An arginine projects from a helix of methylated-DNA--[protein]-cysteine S-methyltransferase from Planctomycetales, close to a leucine in the neighbouring loop. This patch is our target site, and the binder is a 113-residue nanobody. All structures and outcomes here come from computer predictions of the interface, not from measurements.

Target sequence: MRQLELQQAVDDYFVTGILDWDLDRLDWQGISPFHRQVLLSCAKIPPGDTQTYGKLAATVGSPLAARAVGGAMANNRWPLVIPCHRVVGSNGKLTGYSGEGGVQTKRKLLDMERKLCKST

Starting nanobody: QVQLQESGGGLVQAGGSLRLSCAASGNVDSPMNMGWYRQAPGKEREFVAAIGFDDDLIYADSVKGRFTISRDNAKNTVYLQMNSLKPEDTAVYYCASENERYWGQGTQVTVSS

Predicted starting complex, target first:
């Protein structure tokens, strides 16, 4: 039941660029307070936008923790729902992606979001 | 282990400039996240500026446009160029690295009116 709802939300994302999911429905068990804080802040990045690892680290009150933010992105259990593909290096470099297809998928997701959200 | 040593502090008139340096030594084989904090008498330590391992630049709002952080990887040194200094910039400036794990001893900056 929950899996069908999530699949529909993911299908809608590929049409609209928007994935709206209640983050309280995710199973946060076993995720450190720091990782949770980073992932929740990552979830606030709008489709079509990006943020750097350093700026995300500063947002959660740990401006010298960009490397640790990268660790949180790599351990993201819910790609797309938590949009780790929107977190990029300072020069726009795509430096990894935990979802299927790696960096190429990250680039395609960003390009798709920019097209879909730019036309709205 | 990493050791951090600040230099370049001093007394300067309002409107003047100073350049702080933070030299890192020890296990410095890869770029680090490094930055500056400051603490004025009777106040809490506050963030000033950071340069990420990927050269991302982060500034506190109070210093944007006046301060510039930079790095020389060959010397393992981070710089803070402070322009248009104000009396409220008076503080001990601390260099820090890697999620605030390593700290320098601090260098005094005093801006006279």
């Amino acid at each position: 039941m929950r899996q069908l709802e999530l699949q529909q939300a993911v299908d809608d994302y590929f049409v609209t660029g928007i994935l709206d999911w209640d983050l309280d429905r995710l199973d946060w068990q076993g995720i450190s307070p720091f990782h949770r804080q980073v992932l929740l802040s990552c979830a606030k990045i709008p489709p079509g936008d990006t943020q750097t690892y350093g700026k995300l680290a500063a947002t959660v009150g740990s401006p010298l923790a960009a490397r640790a933010v990268g660790g949180a992105m790599a351990n993201n259990r819910w790609p797309l729902v938590i949009p780790c593909h929107r977190v990029v290096g300072s020069n726009g470099k795509l430096t990894g992606y935990s979802g299927e297809g790696g960096v190429q998928t990250k680039r395609k997701l960003l390009d798709m979001e920019r097209k879909l959200c730019k036309s709205t | 282990q990493v050791q951090l040593q600040e230099s370049g502090g001093g007394l300067v008139q309002a409107g003047g400039s100073l350049r702080l340096s933070c030299a890192a030594s020890g296990n410095v084989d890869s770029p680090m996240n490094m930055g500056w904090y400051r603490q004025a008498p009777g106040k809490e330590r506050e963030f000033v500026a950071a340069i990420g391992f990927d050269d991302d630049l982060i500034y506190a709002d109070s210093v944007k446009g006046r301060f510039t952080i930079s790095r020389d990887n060959a010397k393992n040194t981070v710089y803070l160029q402070m322009n248009s200094l104000k009396p409220e910039d008076t503080a001990v400036y601390y260099c820090a690295s890697e999620n605030e794990r390593y700290w320098g001893q601090g260098t005094q900056v005093t801006v006279s009116s």

Numbering is sequential along each chain, and substitutions are always in the binder. Initially, CDR1 and the framework meet target Pro63, Leu64 and Arg67, while CDR2 reaches across to target Thr52, Lys55 and Ser90. In CDR3, Glu98 forms a salt bridge with target Arg67. Each variant is built on and compared with the best design so far, the parent sequence.

What p.Asp56Glu with p.Asn99Gln produces is tighter predicted binding. In CDR2, the longer Glu56 keeps the hydrogen bond to target Thr52 but loses the salt bridge to Lys55. In CDR3, Gln99 preserves a backbone hydrogen bond with target Leu64. Binder Ile58 and Glu100 gain packing on target Ala58 and Ser62, which may explain the benefit. Both substitutions are carried forward.

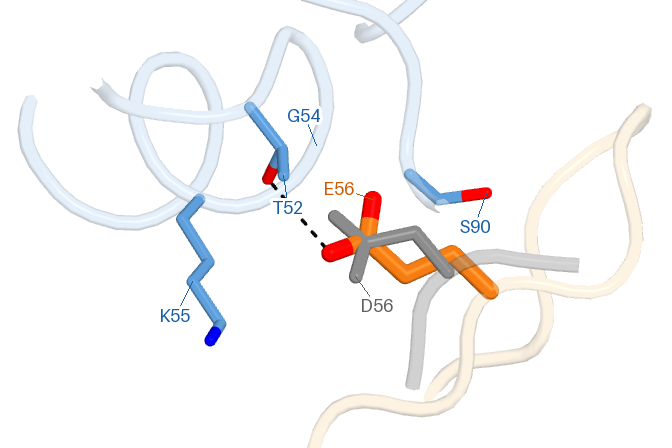
Binder p.Asp56Glu, with the old side chain gray, the new one orange, and target Thr52, Gly54, Lys55 and Ser90 blue. Here and below, any dashes link polar atoms that lie close in one sampled model; the text goes by what most predictions agree on, which may be fewer bonds.

The CDR3 pair p.Ser97Trp and p.Glu100Met severely compromises predicted affinity, and no reliable complex emerges. In the parent sequence, Ser97 grazes target Leu64 and Glu100 hydrogen-bonds to its backbone. Tryptophan may crowd this loop, and methionine cannot replace a carboxylate's hydrogen bonding.

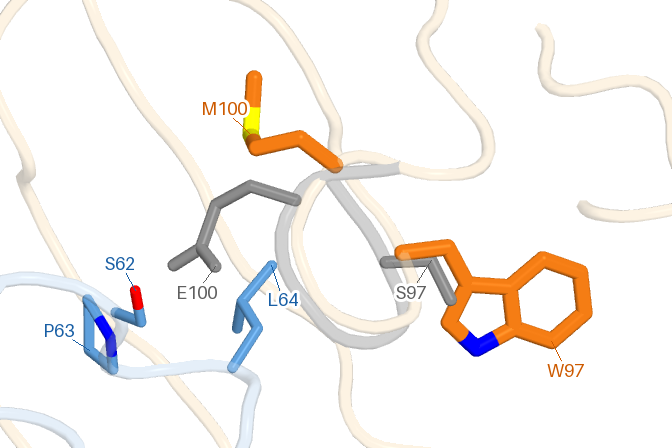
Binder p.Ser97Trp and p.Glu100Met beside target Ser62, Pro63 and Leu64.

With p.Phe53Tyr, p.Ala96Phe and p.Ser97Asn included, the binder is expected to fall far below the parent sequence. Its placement is uncertain, so we reason from the old contacts: binder Phe53 rests on target Ala66 and Arg67, while binder Ala96 and Ser97 just reach target Leu64. A ring at 96 may not fit, but the three effects cannot be separated.

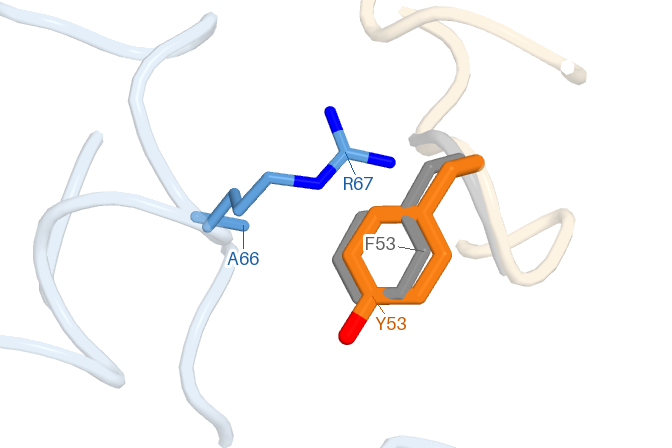
Binder p.Phe53Tyr, overlaid on the parent pose, near target Ala66 and Arg67.

The p.Asn33Asp variant, modelled with the target, is seemingly a stronger binder. In CDR1, Asn33 only leans on target Leu64. Asp33 also touches target Ala66 and hydrogen-bonds to the backbone of Ala66 and Arg67. A carboxylate is a good partner for exposed backbone NH groups near the start of a helix, which probably explains the gain. This becomes the parent sequence.

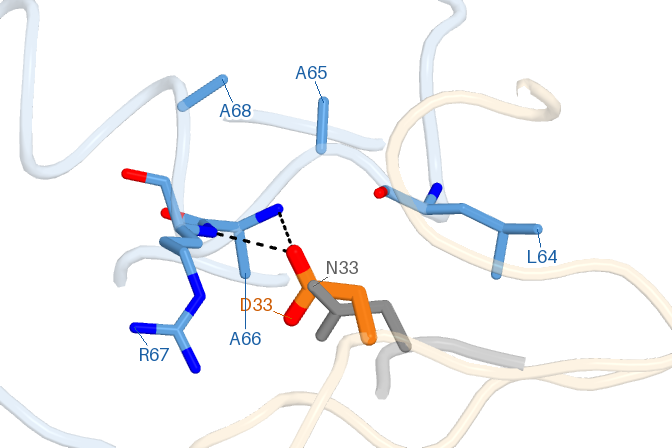
Binder p.Asn33Asp against target Leu64 through Ala68.

What p.Phe53Val, p.Glu56Asp and p.Gln99Arg yield together is weaker computed binding. Asp56 regains the salt bridge to target Lys55, Arg99 reaches target Phe34, and Val53 still meets target Ala66 and Arg67. However, binder Pro31 loses its backbone hydrogen bond to that arginine. Valine's smaller surface may matter, but the contacts give no clear explanation.

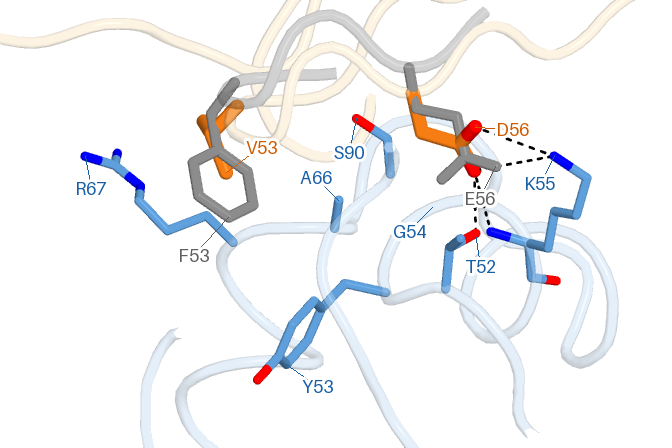
Binder p.Glu56Asp and p.Phe53Val among target Thr52, Lys55, Ala66 and Arg67.

The CDR1 combination p.Val28Thr, p.Asp29Gln and p.Pro31Thr boosts predicted affinity. Neither threonine has a lasting target contact, the bond from Pro31 to target Arg67 disappears, and Gln29 only brushes that arginine. The benefit may be indirect, through a reshaped loop: binder Met32 now lies against target Arg67, binder Phe53 against target Tyr53, and binder Glu100 against target Ser62. All three substitutions join the parent sequence.

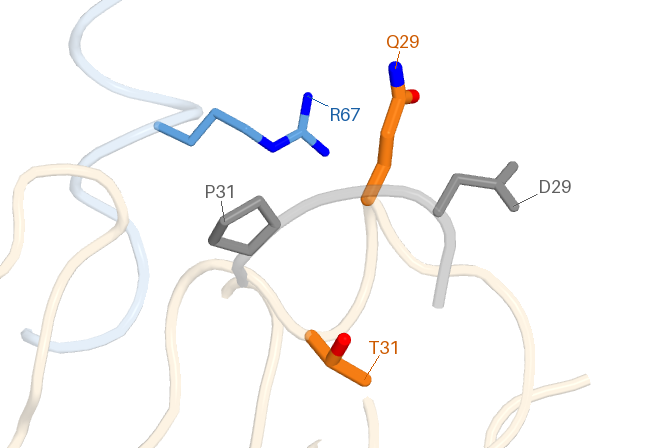
Binder p.Asp29Gln and p.Pro31Thr near target Arg67, with the old binder overlaid on the new pose.

When it carries p.Gly35His, the binder is predicted to underperform the parent sequence by a wide margin. Gly35 of CDR1 lies just within reach of target Leu64, and with histidine there the complex cannot be modelled with confidence. Glycine probably leaves room that the leucine needs.

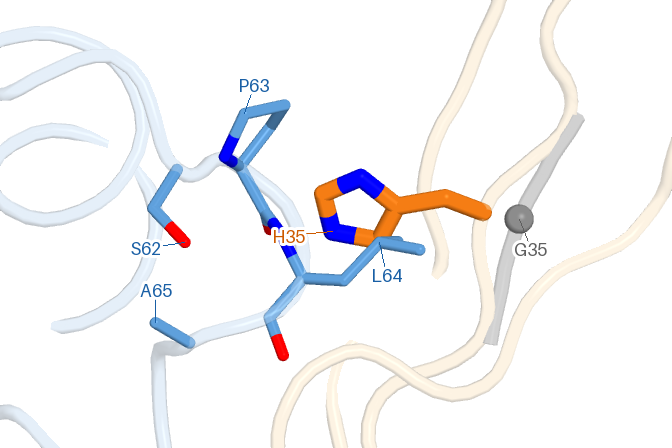
Binder p.Gly35His, overlaid on the parent pose, beside target Ser62 through Ala65.

Modelled in complex, the variant with p.Asp54Asn, p.Ser97Ile and p.Gln99Leu appears to bind more weakly. In CDR2, Asn54 loses the hydrogen bonds that Asp54 makes with target Ser90. Ile97 still hardly meets target Leu64, and Leu99 keeps its backbone bond but no longer reaches target Phe34. The added hydrophobic surface thus finds no new partner.

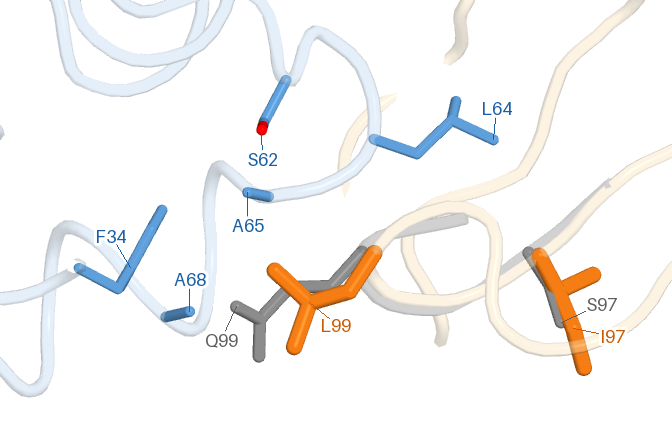
Binder p.Gln99Leu and p.Ser97Ile with target Phe34, Leu64, Ala65 and Ala68.

What p.Asp33Trp with p.Asp54Ser gives is far weaker predicted binding, with no dependable arrangement of the two proteins. Both aspartates hydrogen-bond to the target backbone, Asp33 at Ala66 and Arg67, and Asp54 at Ser90. Tryptophan is probably too bulky for the first role, and serine may be too short for the second.

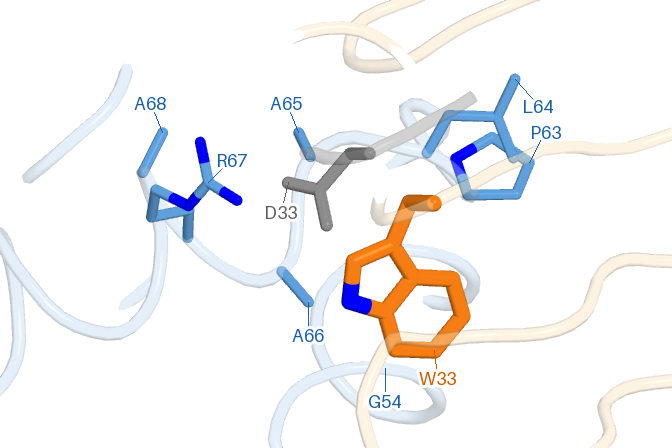
Binder p.Asp33Trp beside target Leu64, Ala66 and Arg67.

Pairing p.Asp33Asn with p.Asp54Asn sharply lowers computed affinity. Asn33 retains only its contact with target Leu64, and Asn54 scarcely reaches target Ser90. Binder Met32 and Phe53 lose packing too. Since each amide is nearly the size of the acid it replaces, charge and hydrogen bonding are the likely causes.

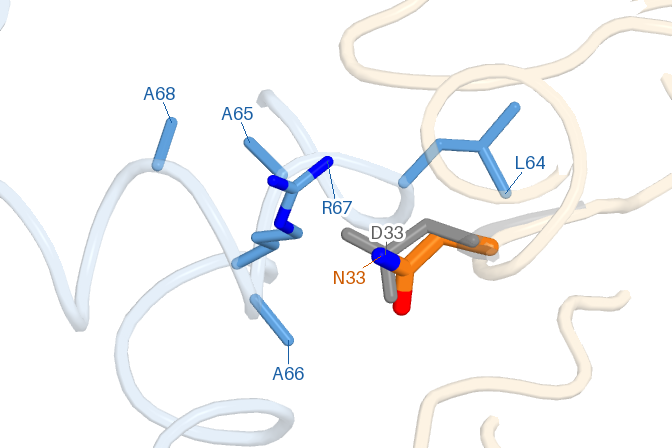
Binder p.Asp33Asn against target Leu64 through Ala68.

With p.Ile58Met in place, the binder is expected to track the parent sequence closely. This CDR2 side chain stays on target Gly54 and exchanges target Lys55 for Ala58, apparently an even trade of packing. The parent sequence keeps isoleucine.

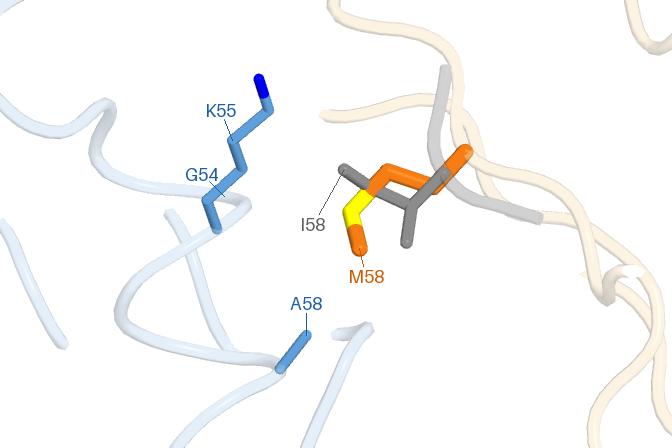
Binder p.Ile58Met with target Gly54, Lys55 and Ala58.

The variant combining p.Ala50Asn and p.Glu98Arg looks, in modelling, like a much weaker binder and has no convincing bound position. Arg98 replaces the salt-bridge partner of target Arg67 with a like charge, suggesting repulsion. In CDR2, Asn50 also adds polar bulk where alanine skims the nonpolar target residues Pro63 and Leu64.

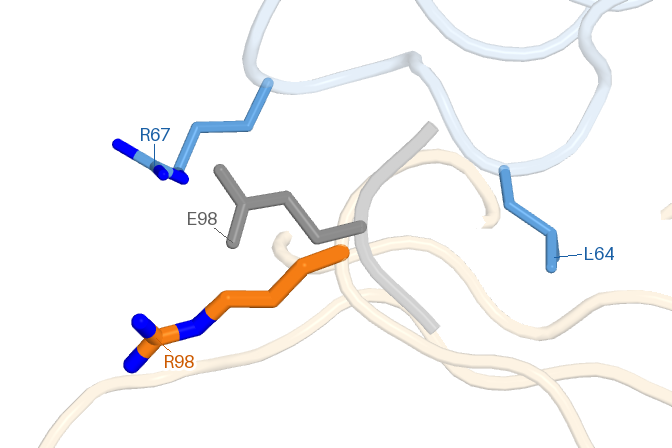
Binder p.Glu98Arg, overlaid on the parent pose, near target Leu64 and Arg67.

What follows from p.Asp33Asn, p.Gly35Arg and p.Glu98Asp is a large drop in predicted binding. The complex is too uncertain to read, but each change has a plausible cost. Asn33 lacks the carboxylate that holds the target backbone, Arg35 may crowd target Leu64, and Asp98 has less reach toward target Arg67.

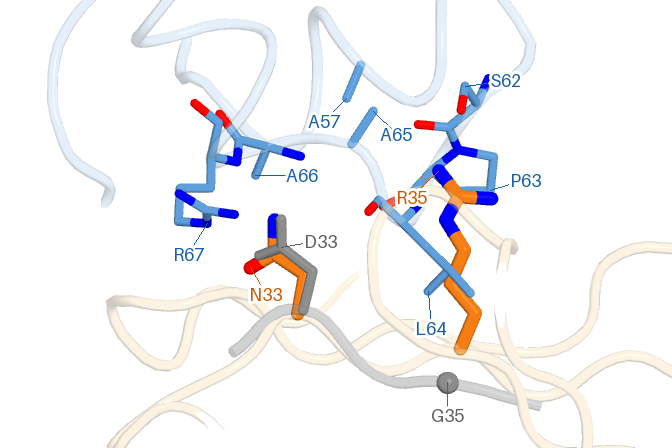
Binder p.Asp33Asn and p.Gly35Arg, overlaid on the parent pose, with target Pro63, Leu64, Ala66 and Arg67.

Together, p.Asp33Asn and p.Glu56Pro greatly reduce modelled affinity. Position 33 again loses its bonds to the target backbone. Pro56 touches target Thr52 but lacks glutamate's hydrogen bonds to that residue and to target Gly54. New bonds from binder Asp54 and Asp55 to target Ser90 and Gly54 apparently fail to compensate.

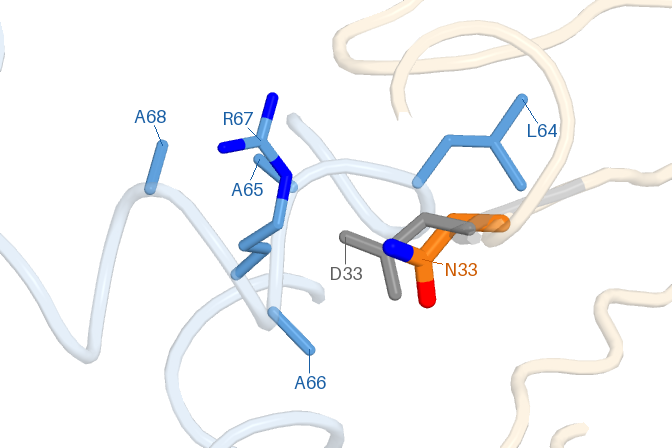
Binder p.Asp33Asn alongside target Leu64, Ala66 and Arg67.

As long as p.Asp33Thr and p.Phe53Val are included, the binder is predicted to trail the parent sequence badly. Thr33 touches only target Leu64, so its hydroxyl does not stand in for the carboxylate. Val53 loses target Tyr53 and Ala66 and makes only glancing contact with Arg67, suggesting that it is too small to span them.

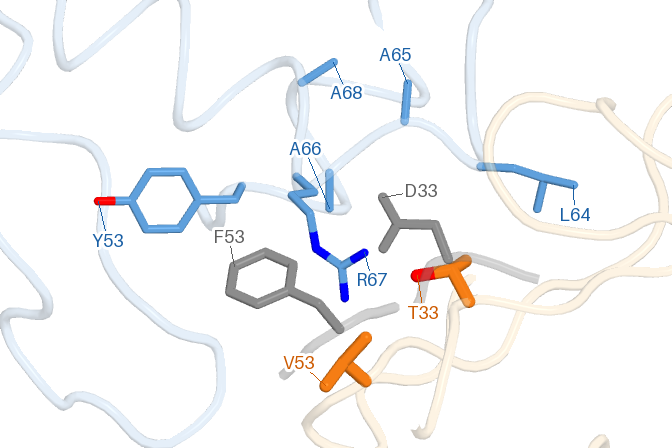
Binder p.Asp33Thr and p.Phe53Val with target Tyr53, Leu64, Ala66 and Arg67.

Modelled with the target, the p.Asp54Arg and p.Glu98Leu variant seems a far weaker binder, and its docking is unresolved. Leucine cannot form the salt bridge to target Arg67, and a long, positive arginine probably cannot reproduce aspartate's fit at target Ser90.

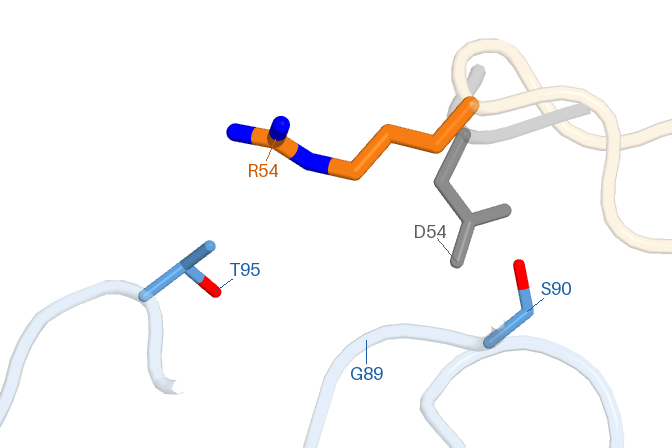
Binder p.Asp54Arg, overlaid on the parent pose, near target Gly89, Ser90 and Thr95.

What p.Asp33Lys with p.Phe53Glu produces is much weaker computed binding, without a trustworthy complex. Lysine brings a hydrogen-bond donor where the target backbone appears to need an acceptor. Glutamate puts a charge where an aromatic ring covers target Tyr53, Ala66 and Arg67.

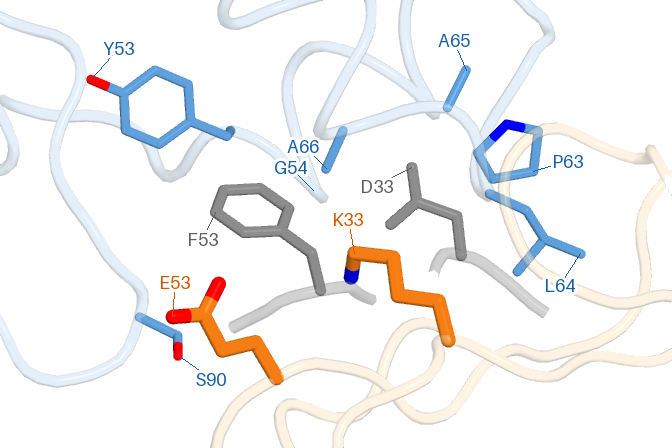
Binder p.Asp33Lys and p.Phe53Glu among target Tyr53, Leu64, Ala66 and Ser90.

The best design overall therefore carries p.Val28Thr, p.Asp29Gln, p.Pro31Thr, p.Asn33Asp, p.Asp56Glu and p.Asn99Gln. It is predicted to bind far better than the starting nanobody, with moderate confidence in the modelled interface.

Final nanobody: QVQLQESGGGLVQAGGSLRLSCAASGNTQSTMDMGWYRQAPGKEREFVAAIGFDDELIYADSVKGRFTISRDNAKNTVYLQMNSLKPEDTAVYYCASEQERYWGQGTQVTVSS

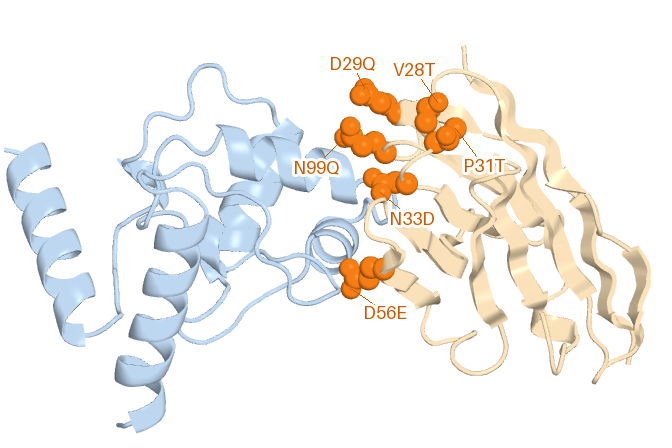
The whole final complex, with the target pale blue, the binder pale orange, and side chains that differ from the start as orange spheres.

For this target, the predictions favor well-placed acidic side chains. The clearest case is binder Asp33, whose benefit is seen on its own and which bonds to the backbone of target Ala66 and Arg67. Binder Asp54 at target Ser90, Glu56 at target Thr52, Glu98 at target Arg67 and Glu100 at target Ser62 and Leu64 extend the network, although their support comes from combined substitutions.

For packing, the favored binder has Phe53 across target Tyr53, Ala66 and Arg67, Met32 on that arginine, and Gln99 along target Phe34, Ala65 and Ala68. Framework Tyr37 and Phe47 meet target Leu64 and Pro63, and binder position 58 accepts isoleucine or methionine. The predictions argue against removing or reversing the interface's negative charges, shrinking binder Phe53, or adding bulk around target Leu64, most clearly at binder Gly35 and possibly at Ala50, Ala96 and Ser97.